Side-chain swaps in a nanobody against a Secundilactobacillus DUF2187 domain-containing protein

Target, the DUF2187 domain-containing protein: MNIGDEVSFKLDGESFTGFIDKAYQNSYMVTFKADNPEIVDKYHDRVVINNKKLTLIKAAPQPEVDPEADDSSEDEEK

Starting nanobody, numbered sequentially along the chain: QVQLVESGGGLVQAGGSLRLSCAASGLTDDYYTMAWFRRAPGKEREFVAAIDWIGGDTYYADSVKGRFTISRDHAKNTVSLQMNSLRPEDTAVYYCAAGEYLAPETFPDASNYDYWGQGTRVTVSA

The two are predicted to dock like this:
Amino acid sequence: MNIGDEVSFKLDGESFTGFIDKAYQNSYMVTFKADNPEIVDKYHDRVVINNKKLTLIKAAPQPEVDPEADDSSEDEEK
Amino acid sequence: QVQLVESGGGLVQAGGSLRLSCAASGLTDDYYTMAWFRRAPGKEREFVAAIDWIGGDTYYADSVKGRFTISRDHAKNTVSLQMNSLRPEDTAVYYCAAGEYLAPETFPDASNYDYWGQGTRVTVSA
């Protein structure tokens, strides 16, 4: 898992998704948004969670491969 | 910037008591976990106790439950560790630490704490 990855986790039995913001040796700080006032009051908008309790949803975006994406009309007009 | 300064260490006989204090300054966020760790000679750092700065929930290592009490005082910006029924194996340098946004299961891992004091020595004689 890397900074910027989207992950899922639980806090107090409730499930959340968020984004990795900082790495520690055995944990990550994850930014997230909650609607439950008890969670917002207790955790605010980020939390340090053990690696074992995170599930990867989506890796951070990969660089675009321009030659394959740009095989369209612009090259033809040269 | 966060600064932590421990005090209250010393020499005490087994069965005695000491109270450690940690003066904290520069706390700019109300989501701090304050903790005590200790290091005995030739050993790795060991988690002792933690407290949520705002919420006040406390957490203890099994080896100190029932003997040690962690507390905080927002007016003085201090965290204290009351150590009762001291044993020779409690001999160590005790460190105050602060970490941000820690979930409870991450409290025992020293690598999650960004701010540390210099330590105060506690010696418990037989």

All structures and effects on binding were computed predictions, not measurements.

(1) E100D and D114F, made in CDR3 of the starting template, were predicted to weaken binding greatly. Asp114 had formed a salt bridge with target Lys22 and a hydrogen bond with Tyr24, whereas nanobody Glu100 had only grazed target Met29 and Val48. The candidate could not be placed reliably, so the cause remained unresolved.

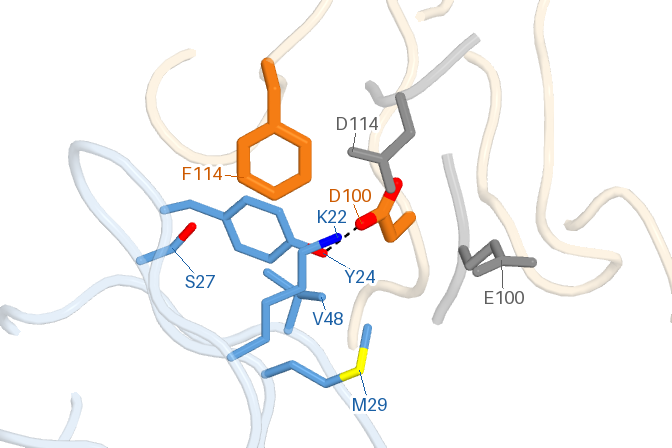
E100D and D114F (old side chains gray, new orange) with target Lys22, Tyr24, Met29 and Val48 (blue). These views use one predicted model apiece and draw its polar contacts as dashes; the text goes by what most predictions agree on, which may be fewer bonds.

(2) The candidate carrying E105D and T106G in CDR3 was predicted to bind worse. Asp105 gained a salt bridge with target Lys53, but glycine gave up the threonine's packing against target Val48, Ile49 and Asn50. Nanobody Tyr31 also lost contacts, and these losses probably outweighed the new charge pair.

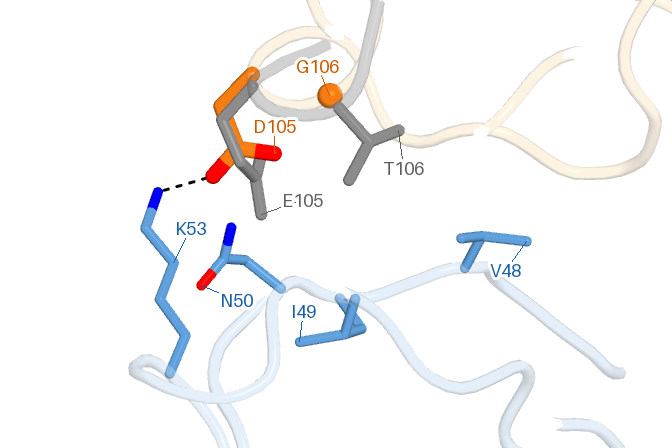
E105D and T106G beside target Val48, Ile49, Asn50 and Lys53.

(3) Pairing T106S with N112S in CDR3 was predicted to be severely damaging. No dependable binding mode emerged. Serine lacks threonine's methyl group and is shorter than asparagine, so both the packing on target Val48 to Asn50 and the hydrogen bond to target Ser27 may have suffered.

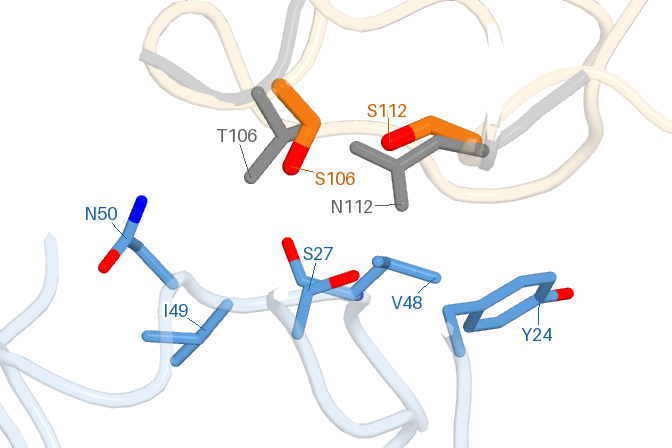
T106S and N112S laid onto the template's pose, near target Ser27, Val48, Ile49 and Asn50.

(4) E100D with N112I was predicted to destabilize the complex markedly. Isoleucine's side chain cannot reproduce the hydrogen bond from Asn112 to target Ser27, but the candidate's placement was too uncertain to implicate either swap.

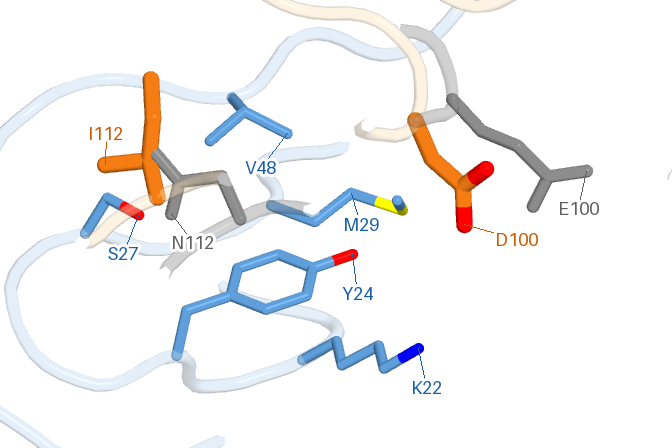
N112I and E100D with target Tyr24, Ser27, Met29 and Val48.

(5) For Y31K in CDR1 with N112H, much weaker binding was predicted. Tyr31 had lain along target Asp41 to His44 and hydrogen-bonded to the Asp41 backbone. A flexible, charged lysine may have replaced that ring poorly, although no reliable pose was available to show this.

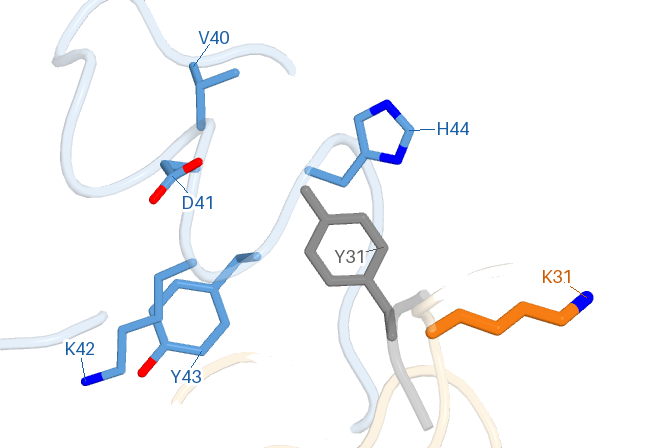
Y31K superimposed on the template's pose beside target Val40 to His44.

(6) The CDR3 swaps P104V and D109H were predicted to be highly damaging. They removed a backbone-stiffening proline that brushed target Tyr43 and an aspartate that hydrogen-bonded to target Asn26. The modelled complex was too uncertain to explain the loss.

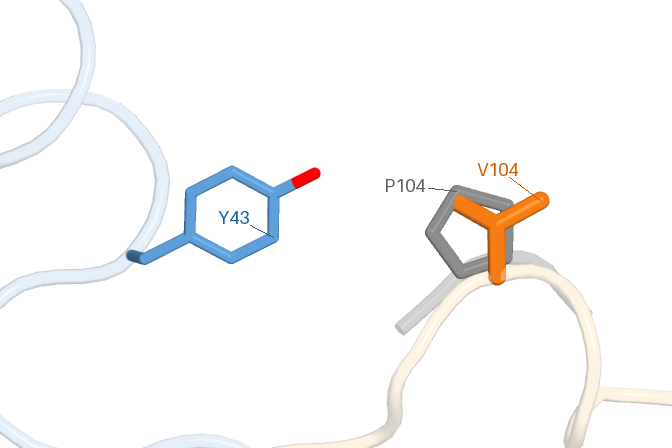
P104V laid onto the template's pose near target Tyr43.

(7) D52R in CDR2 and Y101N in CDR3 were predicted to strengthen binding greatly. Asp52 had made no stable contact, whereas the longer Arg52 rested against target Tyr43 and hydrogen-bonded to it. Asn101 traded the tyrosine's packing on target Met29 and Val47 for hydrogen bonds to the backbone of Tyr43 and Arg46, retaining its main-chain bond with target Val48. These additions apparently outweighed the loss of nanobody Tyr31's hydrogen bond. The candidate became the template.

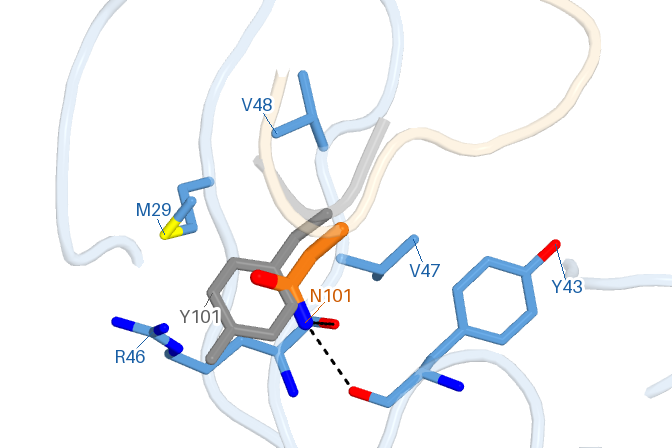
Y101N among target Met29, Tyr43, Arg46, Val47 and Val48.

(8) Adding I54N in CDR2 and E105D was predicted to be advantageous. Ile54 had lacked a steady partner, while the amide of Asn54 bonded to the backbone of target Asp41, a plausible source of the gain. Position 105 had packing and a salt bridge with target Lys53 both before and after. Both swaps were carried forward.

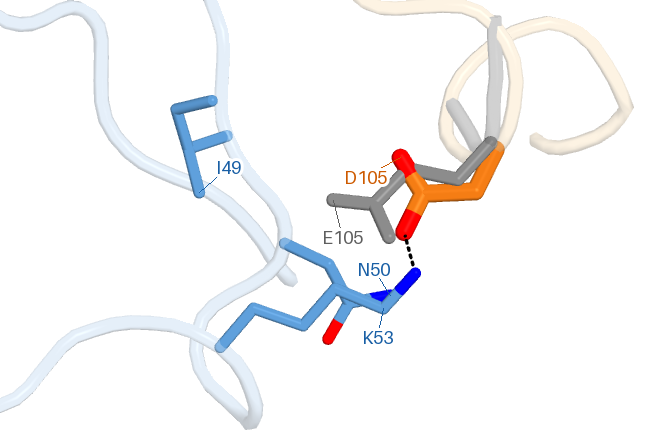
E105D beside target Ile49, Asn50 and Lys53.

(9) With T106W and D114Q, the nanobody was predicted to bind far worse. Trp106 leaned on target Asn50 and Lys53, abandoning Val48 and Ile49, and nanobody Gln114 engaged neither Lys22 nor Tyr24 of the target. The bulky indole may have disturbed the loop, since Asp105 lost its packing on target Lys53 and Asp109 its bond to target Asn26.

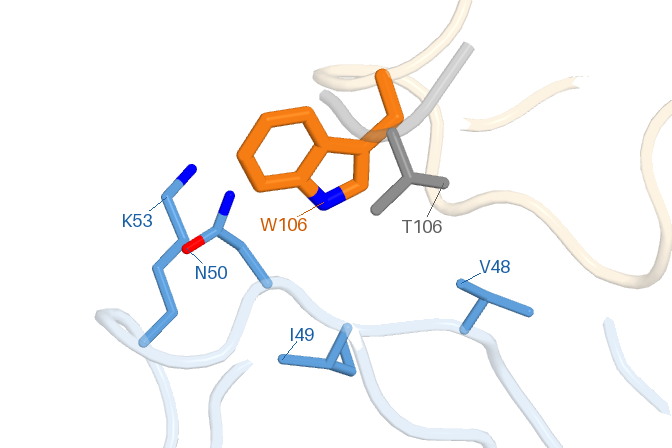
T106W with target Val48, Ile49, Asn50 and Lys53.

(10) P104Y together with D114S was predicted to stabilize the complex. The contacts did not explain why: Tyr104, like the proline, only skimmed target Tyr43, and Ser114 gave up the salt bridge to target Lys22 and the hydrogen bond to Tyr24. Those interactions thus appeared dispensable here, and this candidate became the template.

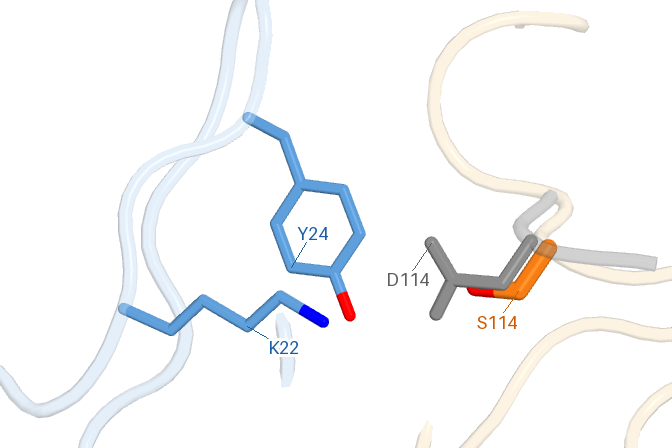
D114S near target Lys22 and Tyr24.

(11) Y31S and N112L were predicted to weaken binding. The small Ser31 kept only glancing contact with target Lys42 and His44. Leu112 exchanged a hydrogen bond for packing on target Tyr24, Ser27 and Val48, which apparently could not offset the missing ring and hydrogen bonds lost by nanobody Asn101 and Asp109.

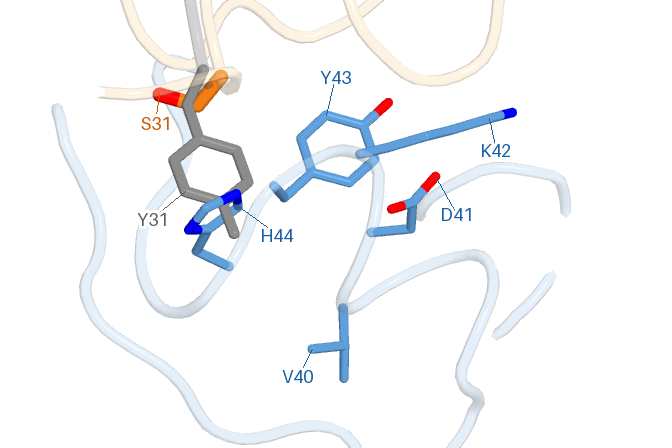
Y31S alongside target Val40 to His44.

(12) A candidate combining Y31G with D105E was predicted to bind worse. Glycine removed most of the packing along target Asp41 to His44, and Glu105 scarcely met target Lys53, losing the salt bridge despite its unchanged charge. Either loss could have contributed.

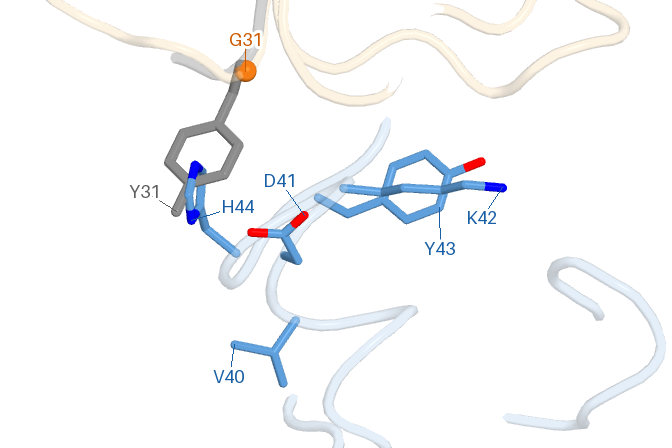
Y31G alongside target Val40 to His44.

(13) Y104A with D109P was predicted to destabilize the complex severely. Position 104 stayed in marginal contact with target Tyr43, while Pro109 lost the hydrogen bond to target Asn26. That loss, or proline's constraint on the backbone, seemed the likelier cause, although neither swap was tested alone.

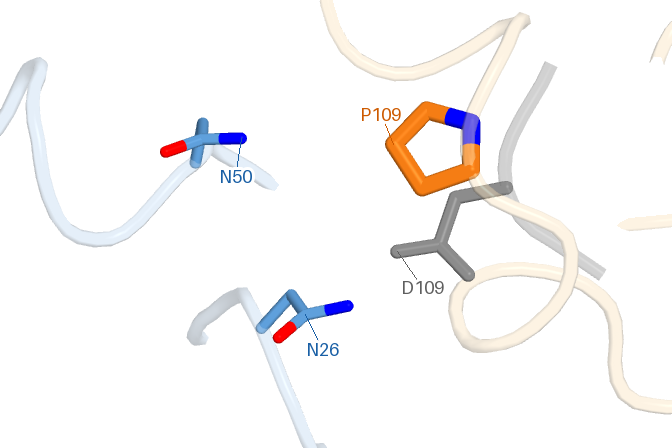
D109P near target Asn26 and Asn50.

(14) Introducing D109Y and S114Y was predicted to weaken binding substantially. Tyr109 lost the bond to target Asn26 and merely brushed Asn50, while nanobody Tyr114 found no lasting partner. As with histidine and proline at 109, the result was consistent with a preference for the compact aspartate.

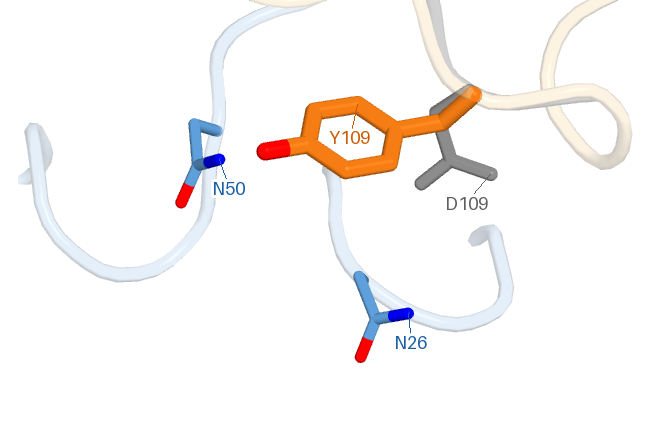
D109Y near target Asn26 and Asn50.

(15) N101M plus D105E was predicted to be damaging. Methionine preserved the packing on target Arg46 and the main-chain bond with Val48, but had no amide to bond with the target backbone at Tyr43 and Arg46. Nanobody Glu105 again lost the salt bridge to target Lys53, so the two effects could not be separated.

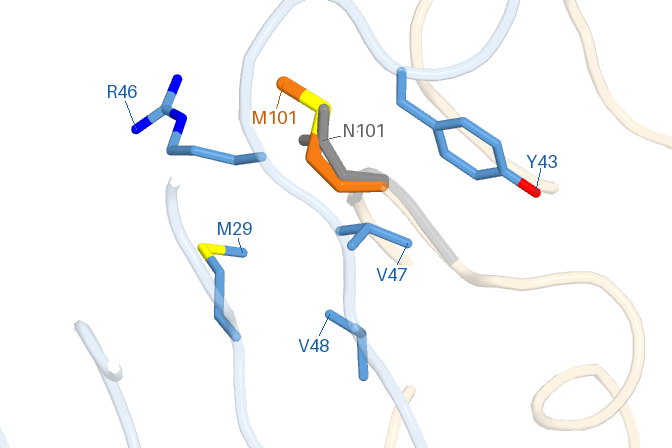
N101M among target Met29, Tyr43, Arg46, Val47 and Val48.

(16) After R52D and E100A, the nanobody was predicted to bind much worse. Asp52 lost the arginine's hold on target Tyr43 and only grazed Lys42, and nanobody Asn54 lost its bond to target Asp41. A new salt bridge from Asp57 to target Lys42 did not compensate. Position 100 remained peripheral, which suggested, without proving, that the arginine mattered more.

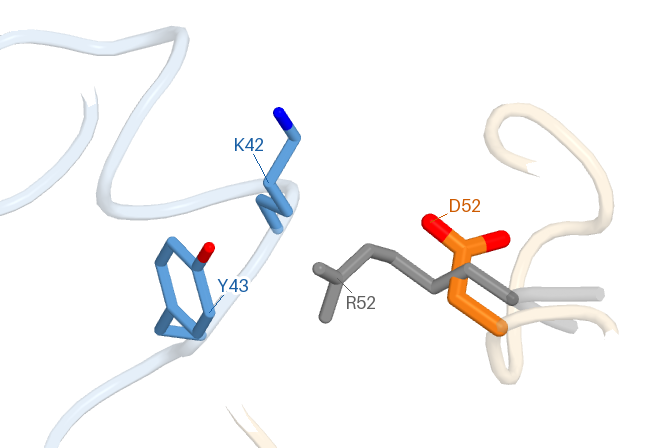
R52D beside target Lys42 and Tyr43.

(17) For L102W and D105G in CDR3, strong destabilization of the complex was predicted. The swaps enlarged a leucine that had rested on target Val48 and removed the carboxylate paired with target Lys53. Without a trustworthy pose, crowding and lost charge pairing remained conjectures.

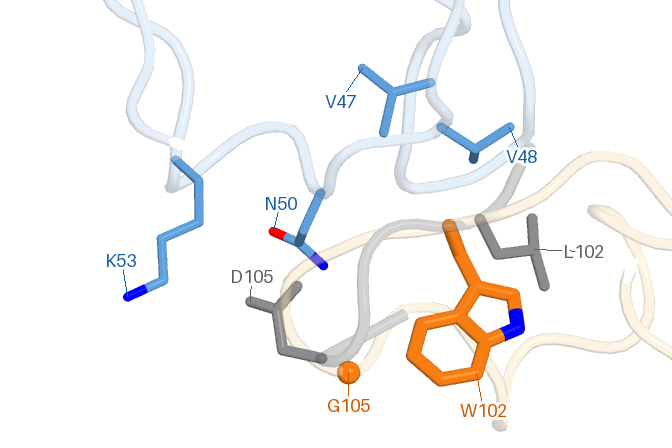
L102W and D105G with target Val47, Val48, Asn50 and Lys53.

(18) L102W combined with A103I was predicted to be very damaging. Trp102 reached target Lys42 and Tyr43, and nanobody residues 102 and 104 formed main-chain bonds with target Val48 while residue 103 lost its own, suggesting a slipped loop. Nanobody Arg52 lost its hydrogen bond to target Tyr43, so the new contacts probably displaced better ones.

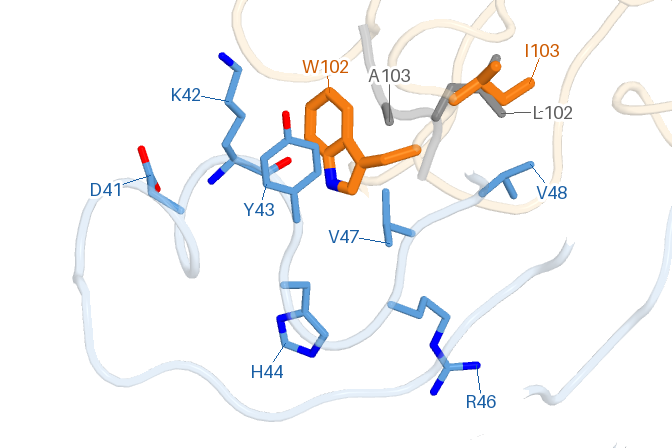
L102W and A103I with target Lys42, Tyr43, Arg46 and Val48.

The best design overall was candidate 10, which carried D52R, I54N, Y101N, P104Y, E105D and D114S. Its interface was modelled with confidence, and it was predicted to bind far better than the starting nanobody.

Final sequence: QVQLVESGGGLVQAGGSLRLSCAASGLTDDYYTMAWFRRAPGKEREFVAAIRWNGGDTYYADSVKGRFTISRDHAKNTVSLQMNSLRPEDTAVYYCAAGENLAYDTFPDASNYSYWGQGTRVTVSA

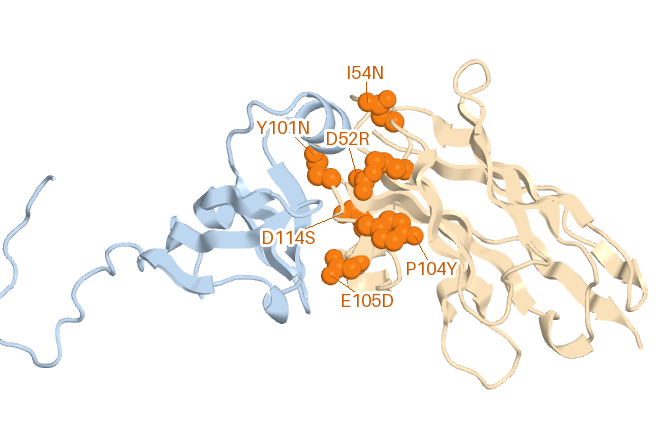
The final complex, with the target pale blue, the nanobody pale orange and side chains differing from the start as orange spheres.

Around target Asp41 to Arg46, the predictions favored an aromatic ring at nanobody position 31, a long arginine at 52, and asparagines at 54 and 101 to hydrogen-bond with the target backbone. Along target Val48 to Asn50, they favored main-chain pairing through Asn101 and Ala103, supported by moderately sized Leu102 and Thr106. Short polar side chains completed the preferred interface: Asp105, Asp109, Ser111 and Asn112 met target Lys53, Asn26, Gln25 and Ser27, respectively. The salt bridge from position 114 appeared unnecessary.

The predictions disfavored added bulk at nanobody positions 102, 103 and 106, smaller side chains at 31, 52 and 106, and removal of the hydrogen-bonding groups at 101, 109 and 112. Because every candidate carried two swaps, these preferences at single positions remained inferences.